# Substitutions in a nanobody designed against a bacterial homing endonuclease

The target, a bacterial LAGLIDADG homing endonuclease domain-containing protein: MAIIRNAETIEAAKTLLRSYYERNGCIRFRQDQPEKGRLGGVELRFIVGNMNERREVSNALKVLSIPHGRVYRKQPTRRQWVVPLYTRVNIVRLLQLVQPENHENLLQRIQEIIKRKSKSESKLLDQN

The starting nanobody (VHH): QVQLVESGGGSVQAGGSLRLSCAASGKTFSLTAMGWFRQAPGKEREGVAALSWLLPSTYYADSVKGRFTVSLDNAKNTVYLQMNSLKPEDTALYYCAAIDRDTSLYRSESEYAYWGQGTQVTVSA

This is the structural model for those sequences.
Amino acid sequence: MAIIRNAETIEAAKTLLRSYYERNGCIRFRQDQPEKGRLGGVELRFIVGNMNERREVSNALKVLSIPHGRVYRKQPTRRQWVVPLYTRVNIVRLLQLVQPENHENLLQRIQEIIKRKSKSESKLLDQN
Amino acid sequence: QVQLVESGGGSVQAGGSLRLSCAASGKTFSLTAMGWFRQAPGKEREGVAALSWLLPSTYYADSVKGRFTVSLDNAKNTVYLQMNSLKPEDTALYYCAAIDRDTSLYRSESEYAYWGQGTQVTVSA
């Protein structure tokens, strides 16, 4: 039976997203390019294996009021899709609400990136 | 787009208390901080208190520490400013403001993109 689990409550959405993230989710940290004013690119990925899983993740994010990026296929030859979060703000919100394993370390890394970016932007404005 | 609406202003005698509210509506999911600013007649606008849920952290101006408390409800759409032990020098137009980007500079007025119309607080001797 193909039952789509539509989380109706905030707690159900958190539980569902934690399960998906801990299964095979990840965060990609991109190399800084400070000479171009580009610091701290990050992407959080939920990796799902079918359209029902994609819809469950997308719905749970909607319940938490966390927008996600365009869903994309990981490889043409595999049945894997990525539901991505592209902004540091949305990734921090997800980690704070869902609290997957190791979330405190991940939060610290992202918050340090935000602080570096803010400091760099303030320095550039001051040099004008 | 985010809209901010302040409420709770009014007149009180020195030593009294007021609680200001700031309700945010619209695309509030992008907000990372909210703060309170005030402007007394003939003076420049100054930061009073702010809360960042991105870091997280709170900030208070020295002149209000121990007397004012900023808080956020669980829905994160409304910020409050509890003002106790009010003094005549707290008389001002109080503004709510919000940041919609990933910055740690939530103490800086220039980072605030959205502003309310203000609510008047008058403290008589």

Numbering is sequential along each chain and follows no antibody scheme. The site is mostly helical, combining the hydrophobic target residues V89, V92 and I114 with polar and charged ones, including R88, Q96, Q111, K115, S118 and E121. All three nanobody CDR loops reach it.

Every structure and outcome here comes from computation, not measurement. Each mutant is built on and compared with the reference, the best design so far.

## 1. L to V at position 54

In CDR2, L54 rests against the target's V89, V92 and I114, and has a backbone hydrogen bond to Q111. With valine, computed binding goes down. The mutant cannot be placed reliably on the target. Being shorter and branched next to the backbone, valine probably fits this hydrophobic patch less well.

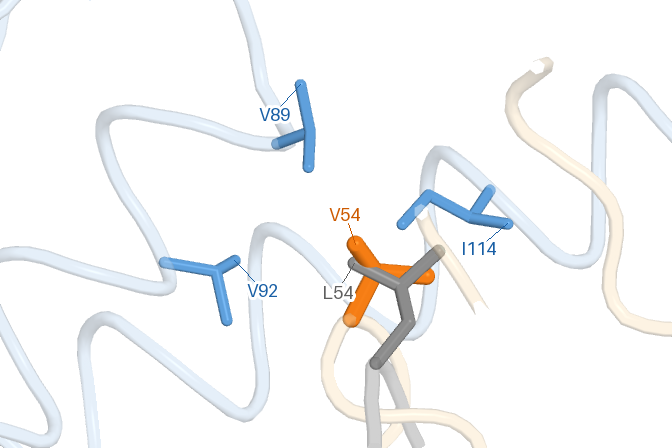
L to V at position 54 beside target V89, V92 and I114, with the old side chain gray, the new one orange and target residues blue. In every panel, a dashed line is a polar contact in that particular model; the text follows the consensus of the predictions, so the two can differ.

## 2. L to R at position 105

The CDR3 residue L105 lies against the target's S118. Its replacement by arginine is predicted to be neutral, and the reference stays. R105 makes the same contact, perhaps because its aliphatic stem can stand in for leucine.

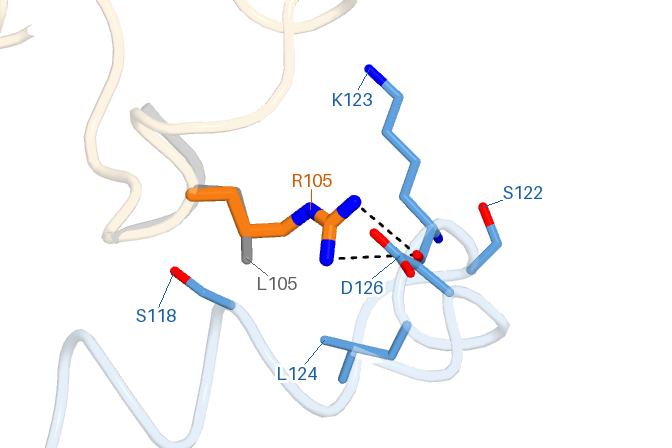
L to R at position 105, with target S118, S122, K123, L124 and D126.

## 3. T to H at position 103 and L to Q at position 105

Both CDR3 residues meet the target's S118, T103 through a hydrogen bond and L105 through packing. The calculation strongly disfavors the pair. No dependable binding mode emerges. Histidine may be too bulky here, or glutamine too polar, but their effects cannot be separated.

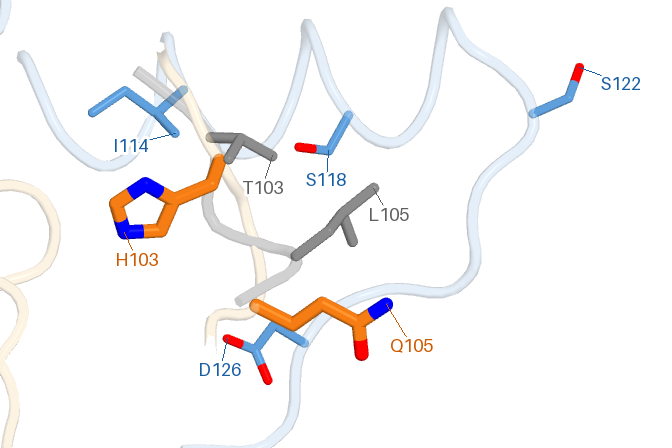
T to H at position 103 and L to Q at position 105, with target I114, S118, S122 and D126.

## 4. L to I at position 55 and E to L at position 109

L55, in CDR2, touches the target's K115 and has a backbone hydrogen bond to Q111, while E109, in CDR3, has no stable target contact. Together the substitutions are predicted to improve binding, and this mutant becomes the reference. I55 keeps leucine's contacts and L109 gains none, so the contacts do not explain the result, and neither substitution can be credited alone.

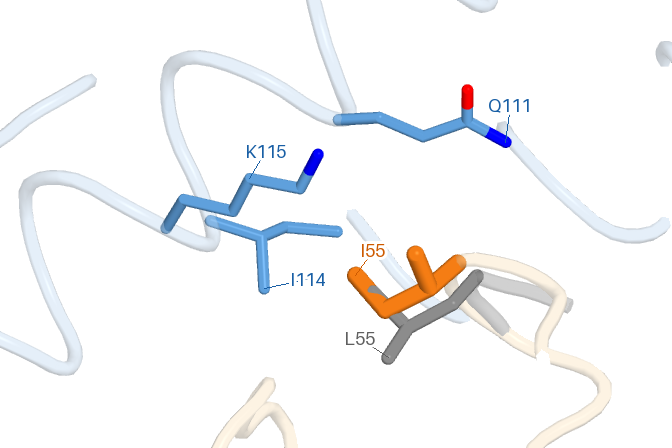
L to I at position 55, with target Q111, I114 and K115.

## 5. S to G at position 30 and L to Q at position 105

S30, in CDR1, only grazes the target's R93, and L105 rests on S118. This mutant is less likely to bind, by the model. G30 has no lasting contact, while Q105 still meets S118. A more flexible CDR1 or poorer packing by glutamine could be responsible.

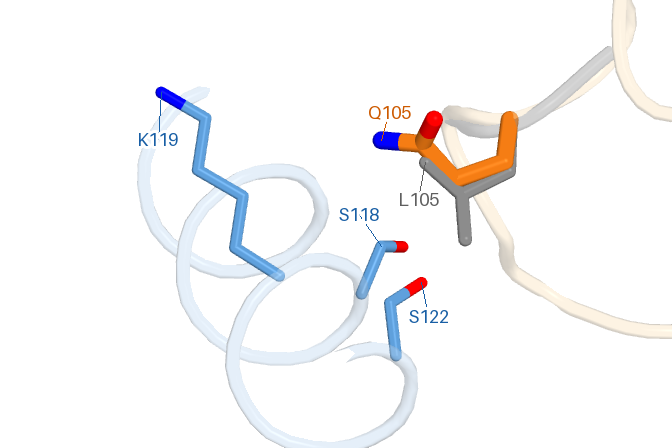
L to Q at position 105, with target S118, K119 and S122.

## 6. L to Q at position 54 and D to Y at position 102

L54 covers the target's hydrophobic patch. D102, in CDR3, sits against the target's R88 and V89 and forms a salt bridge with R88. Computed binding goes down sharply, and the mutant's placement is uncertain. Either a polar amide on the patch or the loss of the charge facing R88 could account for this.

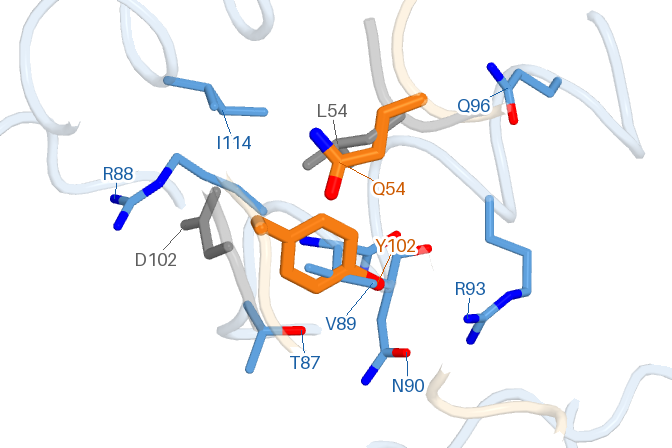
D to Y at position 102 and L to Q at position 54, laid onto the earlier design's pose, with target T87, R88, V89, N90, R93, Q96 and I114.

## 7. S to N at position 30

S30 makes marginal contact with the target's R93. Asparagine leaves computed binding essentially unchanged and is not carried forward. N30 brushes R93 just as lightly, suggesting that this peripheral position accepts either small polar side chain.

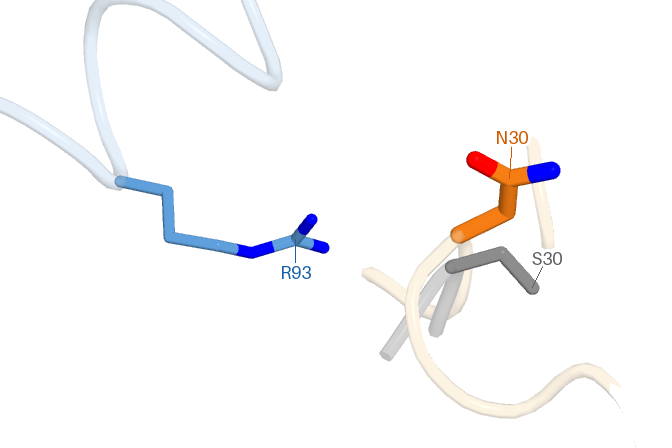
S to N at position 30, with target R93.

## 8. P to S at position 56

P56, in CDR2, scarcely reaches the target's Q111. Serine is predicted to be strongly beneficial, and the mutant becomes the reference. S56 hydrogen-bonds to Q111, and the neighboring I55 now also packs against the target's I114. Meanwhile, the backbone hydrogen bonds from binder F29 to target R93 and from I55 to Q111 disappear, as does the bond from binder T103 to target S118.

Unlike proline, serine can donate hydrogen bonds and leaves the backbone free to adjust. CDR2 probably settles more closely against the target, outweighing the lost bonds.

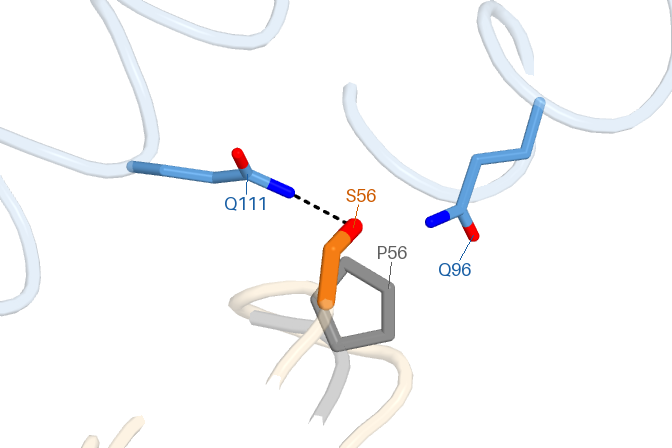
P to S at position 56, with target Q96 and Q111.

## 9. D to A at position 102

D102 pairs its charge with the target's R88 and also touches V89. Alanine is predicted to impair binding severely. The nanobody adopts a different pose, with A102 against the target's V92 and R93 and its backbone hydrogen-bonded to Q96. This single substitution suggests that the salt bridge helps fix the nanobody's orientation, and that the new contacts are a poor replacement.

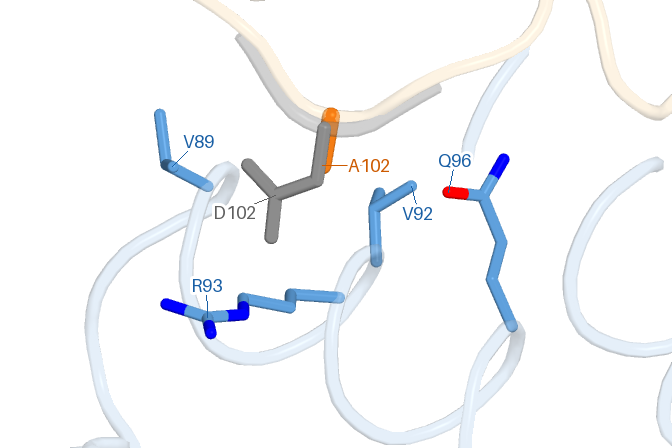
D to A at position 102, with the old binder laid onto the new pose, beside target V89, V92, R93 and Q96.

## 10. L to I at position 54

L54 contacts the target's V89, V92 and I114, with its backbone bonded to Q111. The calculation disfavors isoleucine. I54 keeps all these contacts, and binder T103 even regains its hydrogen bond to S118, so the contacts do not account for the decline. Like valine, isoleucine branches next to the backbone, which may suit the patch less well than leucine's shape.

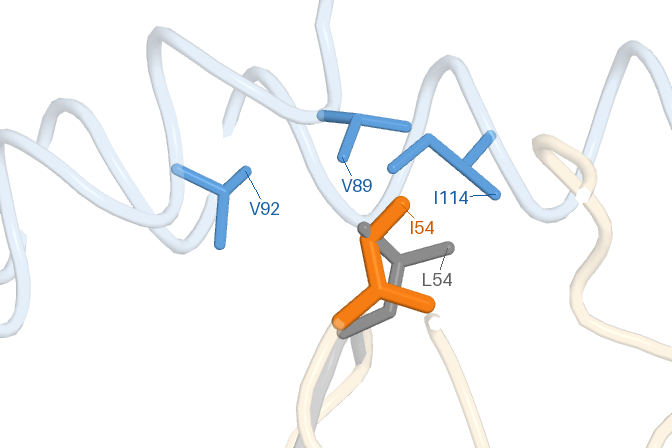
L to I at position 54, with target V89, V92 and I114.

## 11. R to K at position 101 and S to T at position 104

R101, salt-bridged to the target's E121 in the starting design, only skims it in the reference. Also in CDR3, S104 lies against the target's K115 and hydrogen-bonds to S118 through both backbone and side chain. The mutant is much less likely to bind, by the model, and has no well-defined position on the target. Threonine's extra methyl group may crowd a close fit, although lysine could also contribute.

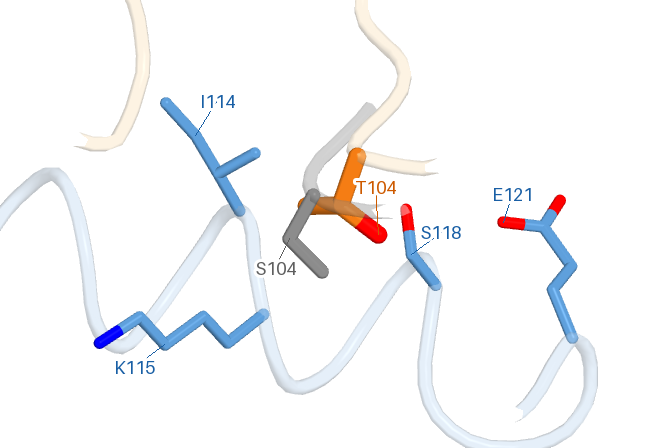
S to T at position 104, with target I114, K115, S118 and E121.

## 12. I to Q at position 55 and S to W at position 104

I55 nestles against the target's Q111, I114 and K115, while S104 touches K115 and bonds to S118. The pair is predicted to be highly deleterious. No reliable complex is obtained. Glutamine probably weakens the nonpolar packing, and tryptophan replaces a small hydroxyl with a large ring system, but the share of each is unknown.

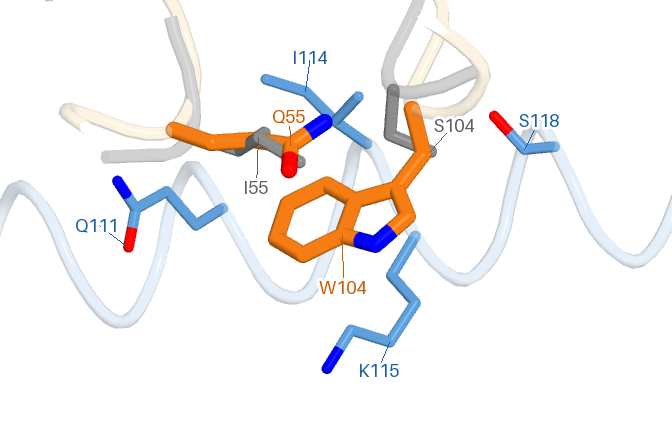
S to W at position 104 and I to Q at position 55, with target Q111, I114, K115 and S118.

## 13. S to D at position 104

S104 again supplies the hydrogen bonds to the target's S118, next to K115. With aspartate alone, computed binding goes down steeply, and the model cannot settle on a pose. Despite the nearby lysine, a negative charge does not appear to help. Together with the threonine and tryptophan mutants, this suggests that the space suits an unbranched hydroxyl side chain no larger than serine's.

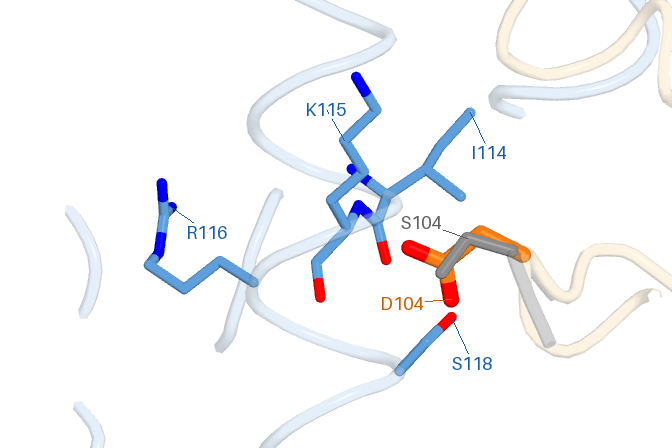
S to D at position 104, laid onto the earlier design's pose, with target I114, K115, R116 and S118.

## 14. F to Q at position 29 and L to H at position 54

F29, in CDR1, leans on S65 in a target loop, and L54 occupies the hydrophobic patch. These substitutions are predicted to impair binding greatly, leaving the binding mode unresolved. Both exchange a hydrophobic side chain for a more polar one. The earlier mutants at position 54 make histidine a plausible cause, without clearing glutamine.

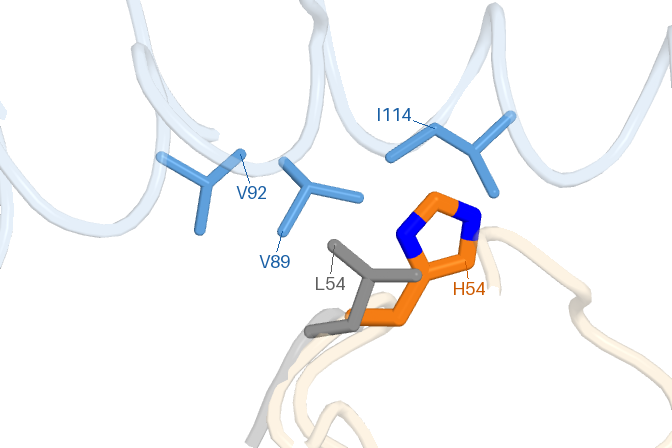
L to H at position 54, laid onto the earlier design's pose, with target V89, V92 and I114.

## 15. F to M at position 29

F29 packs against the target's S65. Methionine is predicted to be neutral, so the reference is retained. M29 keeps that contact, adds packing against the target's R93 and restores the backbone hydrogen bond to it. The aromatic ring therefore seems dispensable, and the added contacts bring no evident gain.

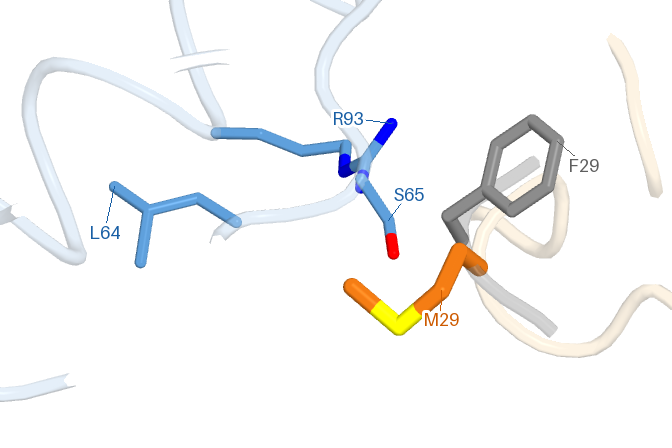
F to M at position 29, with target L64, S65 and R93.

## Final design

The best design overall is mutant 8: QVQLVESGGGSVQAGGSLRLSCAASGKTFSLTAMGWFRQAPGKEREGVAALSWLISSTYYADSVKGRFTVSLDNAKNTVYLQMNSLKPEDTALYYCAAIDRDTSLYRSLSEYAYWGQGTQVTVSA

It carries L to I at position 55, P to S at position 56 and E to L at position 109. Its interface is modelled with confidence, and its predicted binding is far better than that of the starting nanobody.

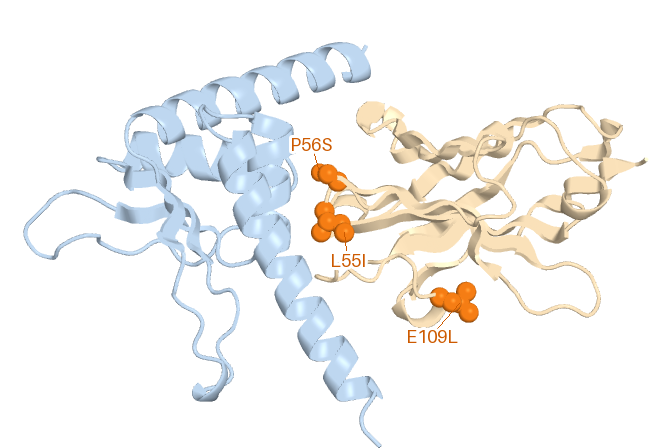
The final complex, with the target pale blue, the binder pale orange and side chains that differ from the start as orange spheres.

## What the target wants from a binder

The predictions favor an interface carried by CDR2 and CDR3. In CDR2, they favor leucine at position 54 against the target's V89, V92 and I114, a hydrophobic residue such as isoleucine at 55 beside I114 and K115, and serine rather than proline at 56 to hydrogen-bond with Q111. In CDR3, they favor aspartate at 102 opposite the target's R88 and serine at 104 against S118.

Binder T32 on target V89 and the backbone bond from binder W53 to target Q96 also persist, though neither is varied here. The periphery is more permissive, accepting methionine at 29, asparagine at 30 and arginine at 105.

The calculations argue against valine or isoleucine at 54, losing the acidic side chain at 102, and aspartate at 104. Polar residues at 54 or 55, bulkier ones at 103 or 104, and glutamine at 105 are also suspect, although that evidence comes largely from paired substitutions.